# Nanobody substitutions against a BrnT family toxin

The target is a BrnT family toxin from an unclassified Martelella: MKFEWDRAKSQRNQEKHGISFEDACRIFEGPVLTKRDDRFDYGEARFTSIGSIENLLIIVVVHTDRNGRTRLISARRANRRERALFNDAIKRKT

The starting nanobody, numbered sequentially like the target, is: QVQLVETGGGLVQPGGSLRLSCTASGFDISYYSMTWYRQAPGKQRELVAVISRKGDFTNYTDSVRGRFTISRDNTKNMVYLQMNSLKPEDTAVYYCNVFMDDSWGQGTQVTVSS

Modelled complex:
């Protein structure tokens, strides 16, 4: 998977949420669950994906697909409901 | 109009098989991870299976793992649940949904009875 982003946006995201896009794109190395972001007409399809970094931090990444590349727009920690849904869907239950 | 319609349920003997279909209209499922849930009488709705938007990741609740297979055909805007080796405890109304959505269709009844 190929990634791109605005470096200034990555820095602002790190300052605001404690997550750089360099770290956030790592969620795509493992299981990821995705829905379309329909809040506005962005002129292109935007997606919200939930995944984890190093099986510890569950984050939510907003991104688009552009010419076979995944463009990161924002990243934040998942809230309690999002973590519960992700864990229920991804975690192998005993 | 945005709609998910579940079909393919019915009455089947233990050990039998059913294939459920979920037909989407009014939106493109290729943008979404999709789920199957089920709800037995007097119980909470529970996750059964999940499939990523491209189909490259799937997962199942432990009670159905190895017996059920989720799949999708994005060109037909459909999701499927192949249910093999059915047991009485699989009796429930089955619902298809977009991952993280909390609105539900009518579902399709699966009844496994000897």
């Amino acid at each position: 998977m190929k990634f791109e982003w605005d470096r200034a946006k990555s820095q602002r995201n790190q300052e605001k949420h404690g997550i750089s896009f360099e770290d956030a794109c790592r969620i795509f190395e493992g299981p990821v669950l995705t829905k379309r972001d329909d809040r506005f007409d962005y002129g292109e399809a935007r997606f919200t994906s939930i995944g984890s970094i190093e099986n510890l931090l569950i984050i939510v990444v907003v991104h688009t697909d552009r010419n076979g590349r995944t463009r990161l727009i924002s990243a934040r920690r998942a809230n309690r409901r999002e973590r519960a849904l992700f864990n229920d869907a991804i975690k192998r239950k005993t | 109009q945005v709609q998910l319609v579940e079909t393919g349920g019915g009455l089947v003997q233990p050990g039998g098989s059913l294939r459920l279909s979920c037909t989407a209209s009014g939106f493109d499922i290729s943008y979404y991870s999709m789920t199957w849930y089920r709800q037995a009488p007097g119980k909470q709705r529970e996750l059964v299976a999940v499939i990523s938007r491209k189909g490259d990741f799937t997962n199942y609740t432990d009670s159905v793992r190895g017996r059920f297979t989720i799949s999708r055909d994005n060109t037909k805007n459909m999701v499927y649940l192949q249910m093999n080796s059915l047991k009485p405890e699989d009796t429930a109304v089955y619902y298809c949904n977009v991952f993280m959505d909390d609105s539900w269709g009518q579902g399709t009844q699966v009844t496994v009875s000897s």

All structures and binding outcomes here are computed predictions, not measurements.

## Y32N and M100F

This pair is predicted to be advantageous and becomes the baseline. In CDR1, N32 trades tyrosine's packing against target K35 and R36 for a hydrogen bond to the R36 backbone. In CDR3, F100 keeps methionine's contacts with target E82 and L85 and adds K35, which also gains a salt bridge to binder D101. Binder Y31 loses its backbone bond to R36.

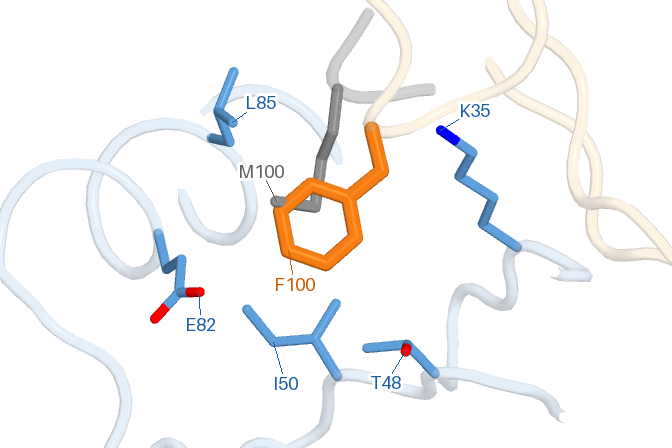
M100F beside target K35, E82 and L85, with the old side chain gray, the new one orange and target residues blue. These views use one predicted model apiece and draw its polar contacts as dashes; some don't hold up in repeat predictions, and the text doesn't count them.

## N32Y

Restoring tyrosine alone is predicted to be severely damaging. The ring again lies against target K35 and R36, but the backbone hydrogen bond disappears, as do the salt bridges from binder R53 to target D65 and binder D101 to target K35. In this background, asparagine's compact amide appears more useful than aromatic packing.

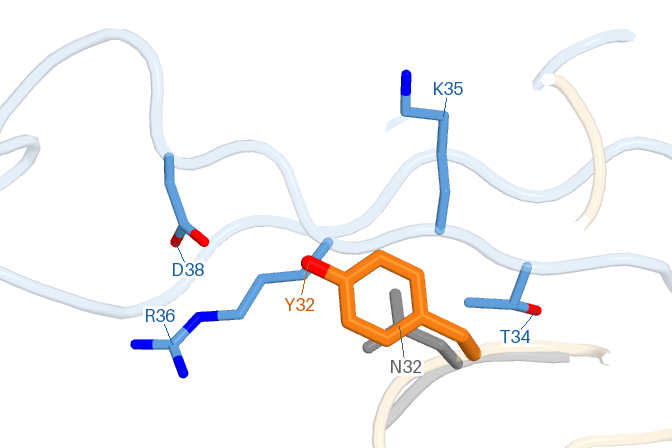
N32Y near target K35, R36 and D38.

## N32Y and T58I

Together these are predicted to be damaging, though less so than N32Y alone. Y32 now hydrogen-bonds to target D38, and binder R53 keeps its salt bridge, although D101 does not. Neither residue at CDR2 position 58 steadily contacts the target, so isoleucine's benefit is presumably indirect.

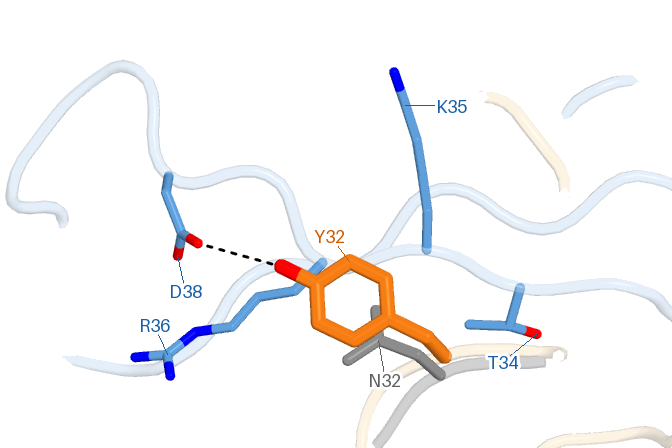
N32Y with target T34, K35, R36 and D38.

## Y31E, S33I and D101T

This step is predicted to be severely damaging, leaving no reliable binding arrangement. In the baseline, binder S33 touches target L33 and hydrogen-bonds to the T34 backbone, which isoleucine's side chain cannot do. The step also removes the Y31 ring from target R36 and F47, and the D101 charge from target K35, so the cause cannot be isolated.

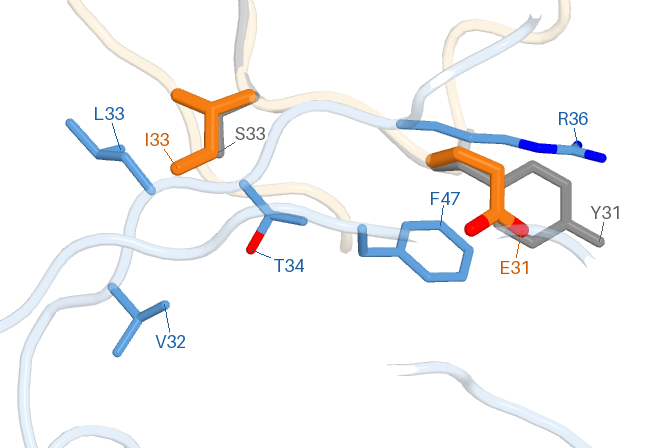
S33I and Y31E laid onto the earlier pose, near target L33, T34, R36 and F47.

## Y31H, S52Y and F99V

The predicted effect is strongly damaging. H31 adds a hydrogen bond to target R36, and Y52 reaches target P31, L33 and I90. However, V99 retains only target L33 and L85, losing I50 and A89, while binder V50 leaves L33 and R53 loses its salt bridge. An underfilled hydrophobic patch may outweigh the gains.

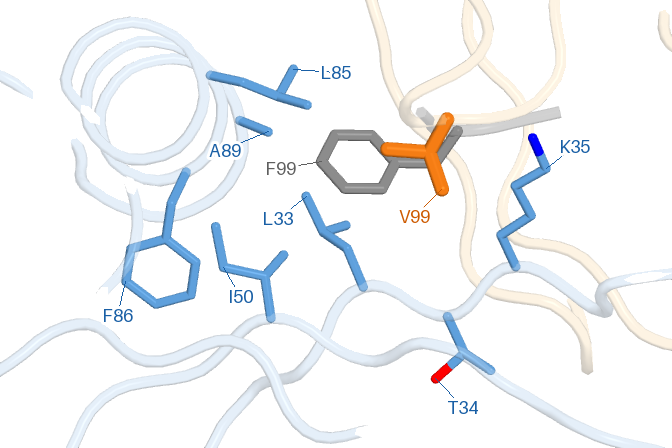
F99V among target L33, I50, L85 and A89.

## F27V, N32Y and F99W

These substitutions are predicted to be highly damaging, and the complex becomes uncertain. Binder F27 only grazed target D38, but N32Y was already costly alone. Tryptophan may also be too large for the space F99 fills between target L33, I50 and L85.

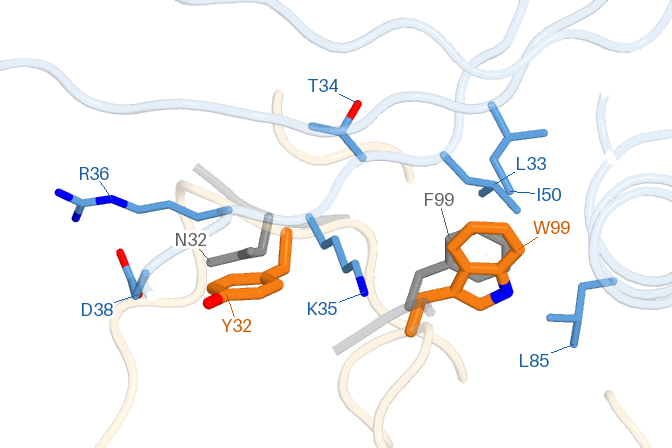
F99W and N32Y near target L33, R36, I50 and L85.

## F27H and N59D

A large damaging effect is predicted. H27 makes no lasting target contact, while CDR2 D59 loses asparagine's hydrogen bonds to the backbone of target A89 and I90. Aspartate cannot donate to backbone carbonyls, a plausible cause, though F27H may contribute.

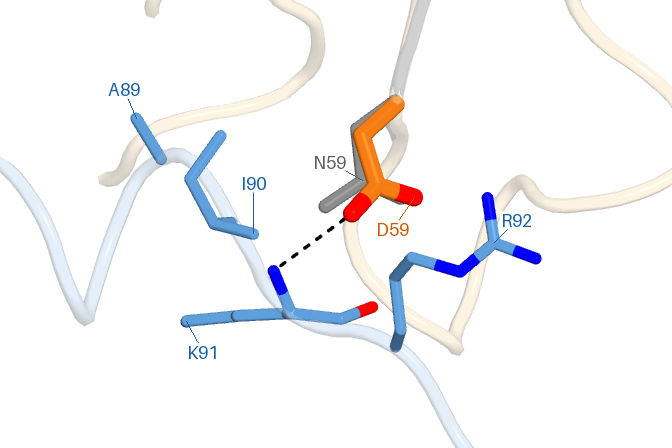
N59D beside target A89, I90 and K91.

## Y31D, N32Y and T58I

This combination is predicted to be advantageous and becomes the baseline. D31 keeps tyrosine's contacts with target R36 and F47, adding a salt bridge and a backbone hydrogen bond to R36. Y32 bonds to target D38, I58 makes no steady contact, and binder D101 loses its salt bridge. Because N32Y with T58I was damaging, the gain traces to Y31D, probably through its charge pairing with arginine.

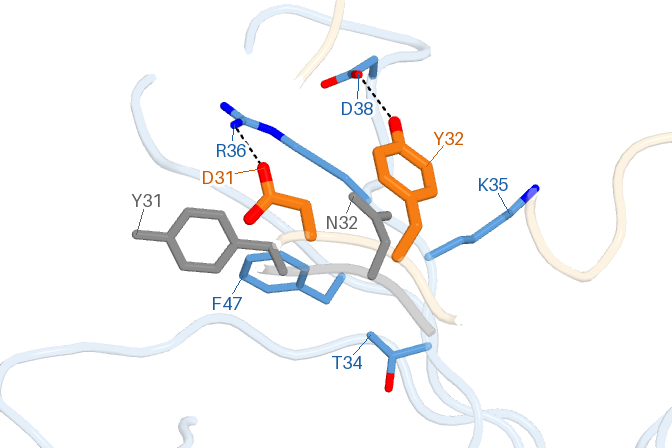
Y31D and N32Y near target K35, R36, D38 and F47.

## S33K and F100Y

The pair is predicted to be severely damaging, with no dependable placement of the binder. Lysine may crowd target L33 and T34, where serine fitted closely. Tyrosine adds a hydroxyl to a ring that, in this baseline, rests against target K35 and I50. Either could be responsible.

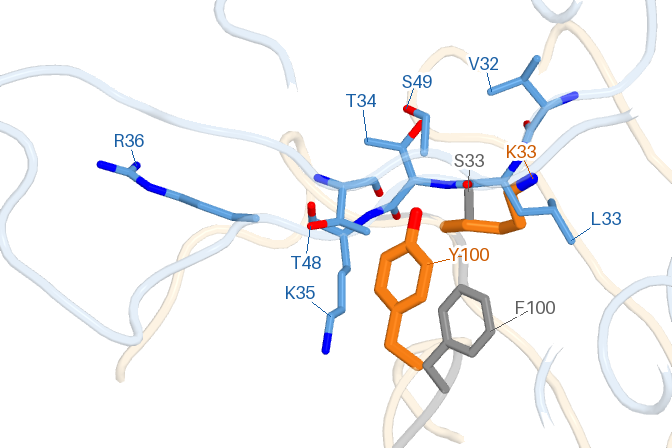
F100Y and S33K laid onto the earlier pose, near target L33, T34 and K35.

## V50E

On its own, this CDR2 substitution is predicted to be highly damaging, and no credible complex emerges. Valine sits against target L33 and A89. Glutamate would probably bury a charge against these nonpolar side chains, which cannot compensate for the water it sheds.

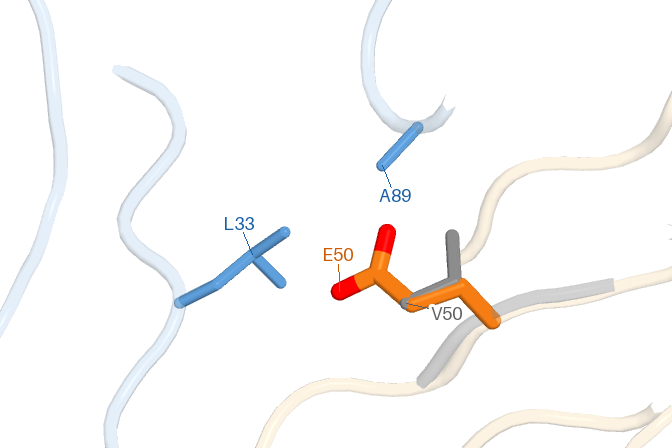
V50E laid onto the earlier pose, beside target L33 and A89.

## S33I and V50A

This step is predicted to be strongly damaging and leaves the binding mode unresolved. Isoleucine removes the binder hydroxyl beside target T34, while alanine offers less surface to target L33 and A89. Enlarging one residue apparently does not offset shrinking the other.

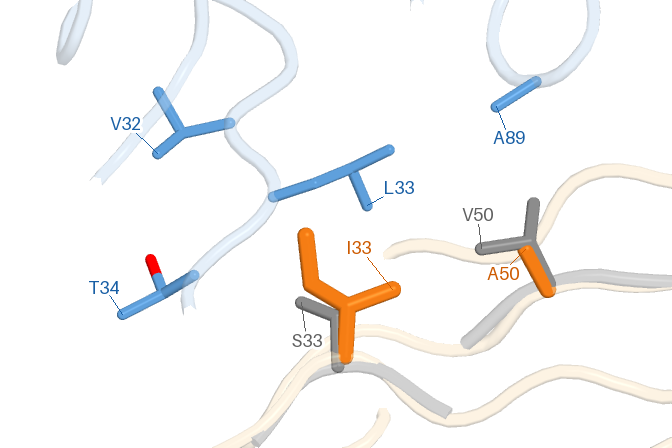
S33I and V50A laid onto the earlier pose, near target L33, T34 and A89.

## Y32W and F100R

Here the prediction is severely damaging, without a trustworthy interface. Tryptophan lacks the hydroxyl suited to bonding with target D38, and arginine would bring positive charge near target K35 and R81. Crowding and repulsion are both possible.

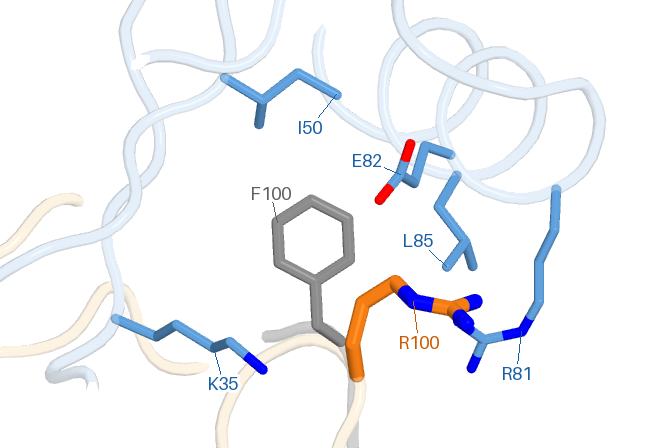
F100R laid onto the earlier pose, near target K35, I50 and R81.

## D31Y and F100L

These substitutions are predicted to be damaging. Y31 keeps the packing and backbone bond at target R36 but forfeits the salt bridge. L100 preserves phenylalanine's contacts and adds target L85, while binder F99 loses target A89. The missing charge is the likelier cause, given the earlier gain from Y31D.

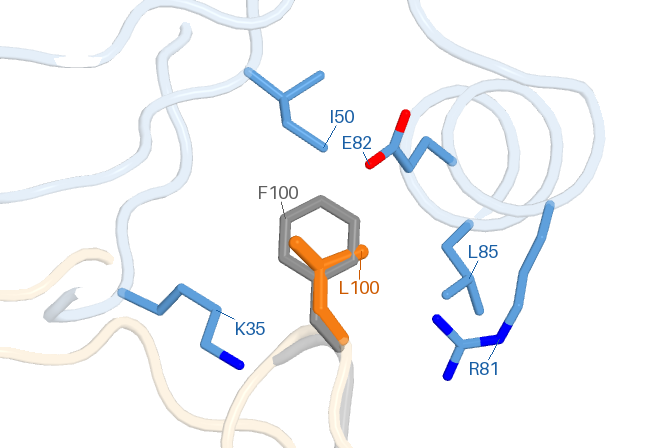
F100L among target K35, I50, R81 and L85.

## F100G

Removing this side chain is predicted to be advantageous, and G100 enters the baseline. Packing against target K35 and I50 vanishes, and binder F99 loses target A89, but the backbone hydrogen bond to target R81 survives. The contacts do not explain the gain; glycine may let CDR3 adopt a less strained conformation.

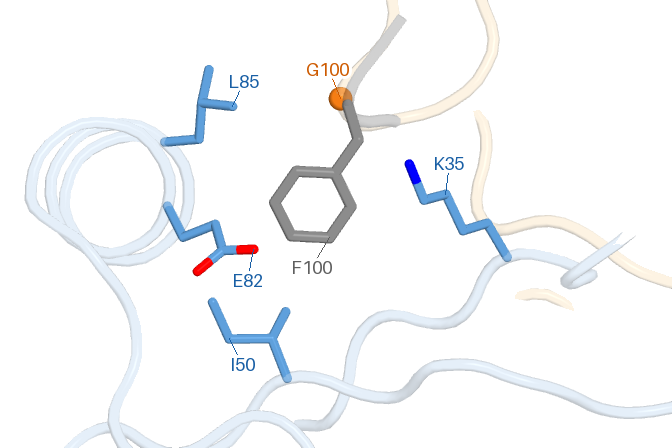
F100G near target K35, I50, E82 and L85.

## D31Y and S33N

This pair is predicted to be very damaging, and the binder's position becomes uncertain. The charge facing target R36 is removed, and asparagine, although polar, may be too large for serine's place against target L33 and T34.

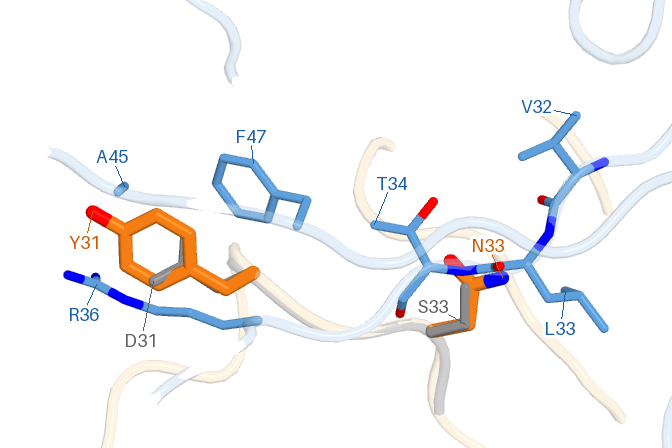
D31Y and S33N laid onto the earlier pose, near target L33, T34, R36 and F47.

## S52R, N59D and F99L

Severe damage is predicted, with no convincing complex. Arginine replaces a small serine that skirted target V32 and L33, aspartate removes the donor to the target A89 and I90 backbone, and leucine replaces the ring against target L33, I50 and L85. Their effects cannot be separated.

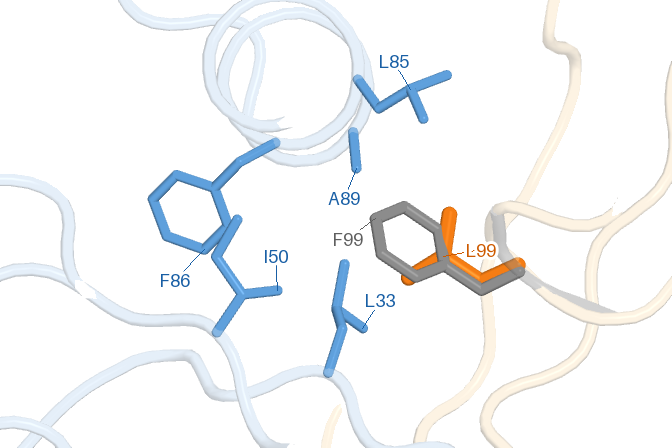
F99L laid onto the earlier pose, among target L33, I50 and L85.

## Y32N and R53D

The pair is predicted to be advantageous, and both substitutions are retained. N32 exchanges tyrosine's contacts for a hydrogen bond to the target R36 backbone, while binder D31 loses its own backbone bond there. CDR2 D53 still touches target T34 but gives up F47 and the D65 salt bridge. Target K35 gains contact with binder V98 and regains its salt bridge to D101. The earlier N32Y result points toward asparagine, but neither substitution is isolated here.

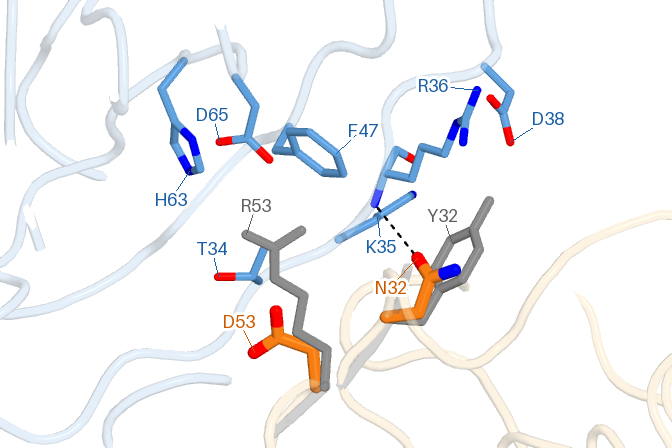
Y32N and R53D near target T34, K35, R36, F47 and D65.

## What the predictions favor

The best design carries Y31D, Y32N, R53D, T58I and M100G, and is predicted to bind far better than the start, with a confidently modelled interface: QVQLVETGGGLVQPGGSLRLSCTASGFDISDNSMTWYRQAPGKQRELVAVISDKGDFINYTDSVRGRFTISRDNTKNMVYLQMNSLKPEDTAVYYCNVFGDDSWGQGTQVTVSS

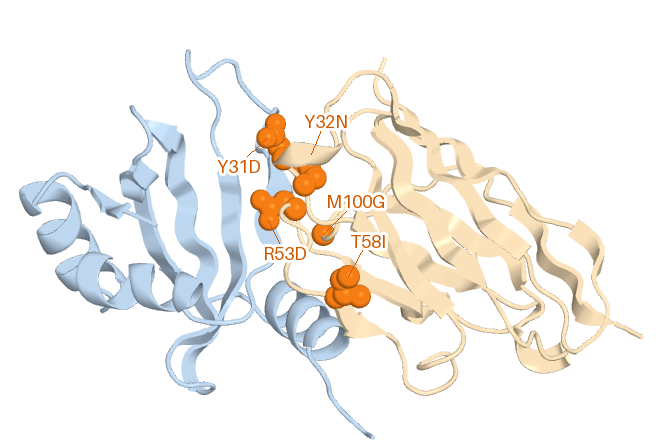
The final complex, with the target pale blue, the binder pale orange and side chains that differ from the start as orange spheres.

Along the target strand from L33 to R36, the predictions favor small polar residues and complementary charge. Binder D31 pairs with R36, N32 and S33 hydrogen-bond to the strand's backbone, and D101 pairs with K35.

The nonpolar surface formed by target L33, I50, L85, A89 and I90 suits hydrophobic partners, notably binder V50, F57 and F99, with framework L47 against target D88 and A89. At its edges, binder N59 bonds to the A89 backbone, and the G100 backbone bonds to target R81. Binder position 100 needs no side chain, and the salt bridge to target D65 appears dispensable.

The clearest things to avoid are an acid at binder position 50 and losing the acid at 31. Enlarging S33, replacing F99 and introducing N59D were also always predicted to be damaging, although each was tried only alongside other substitutions.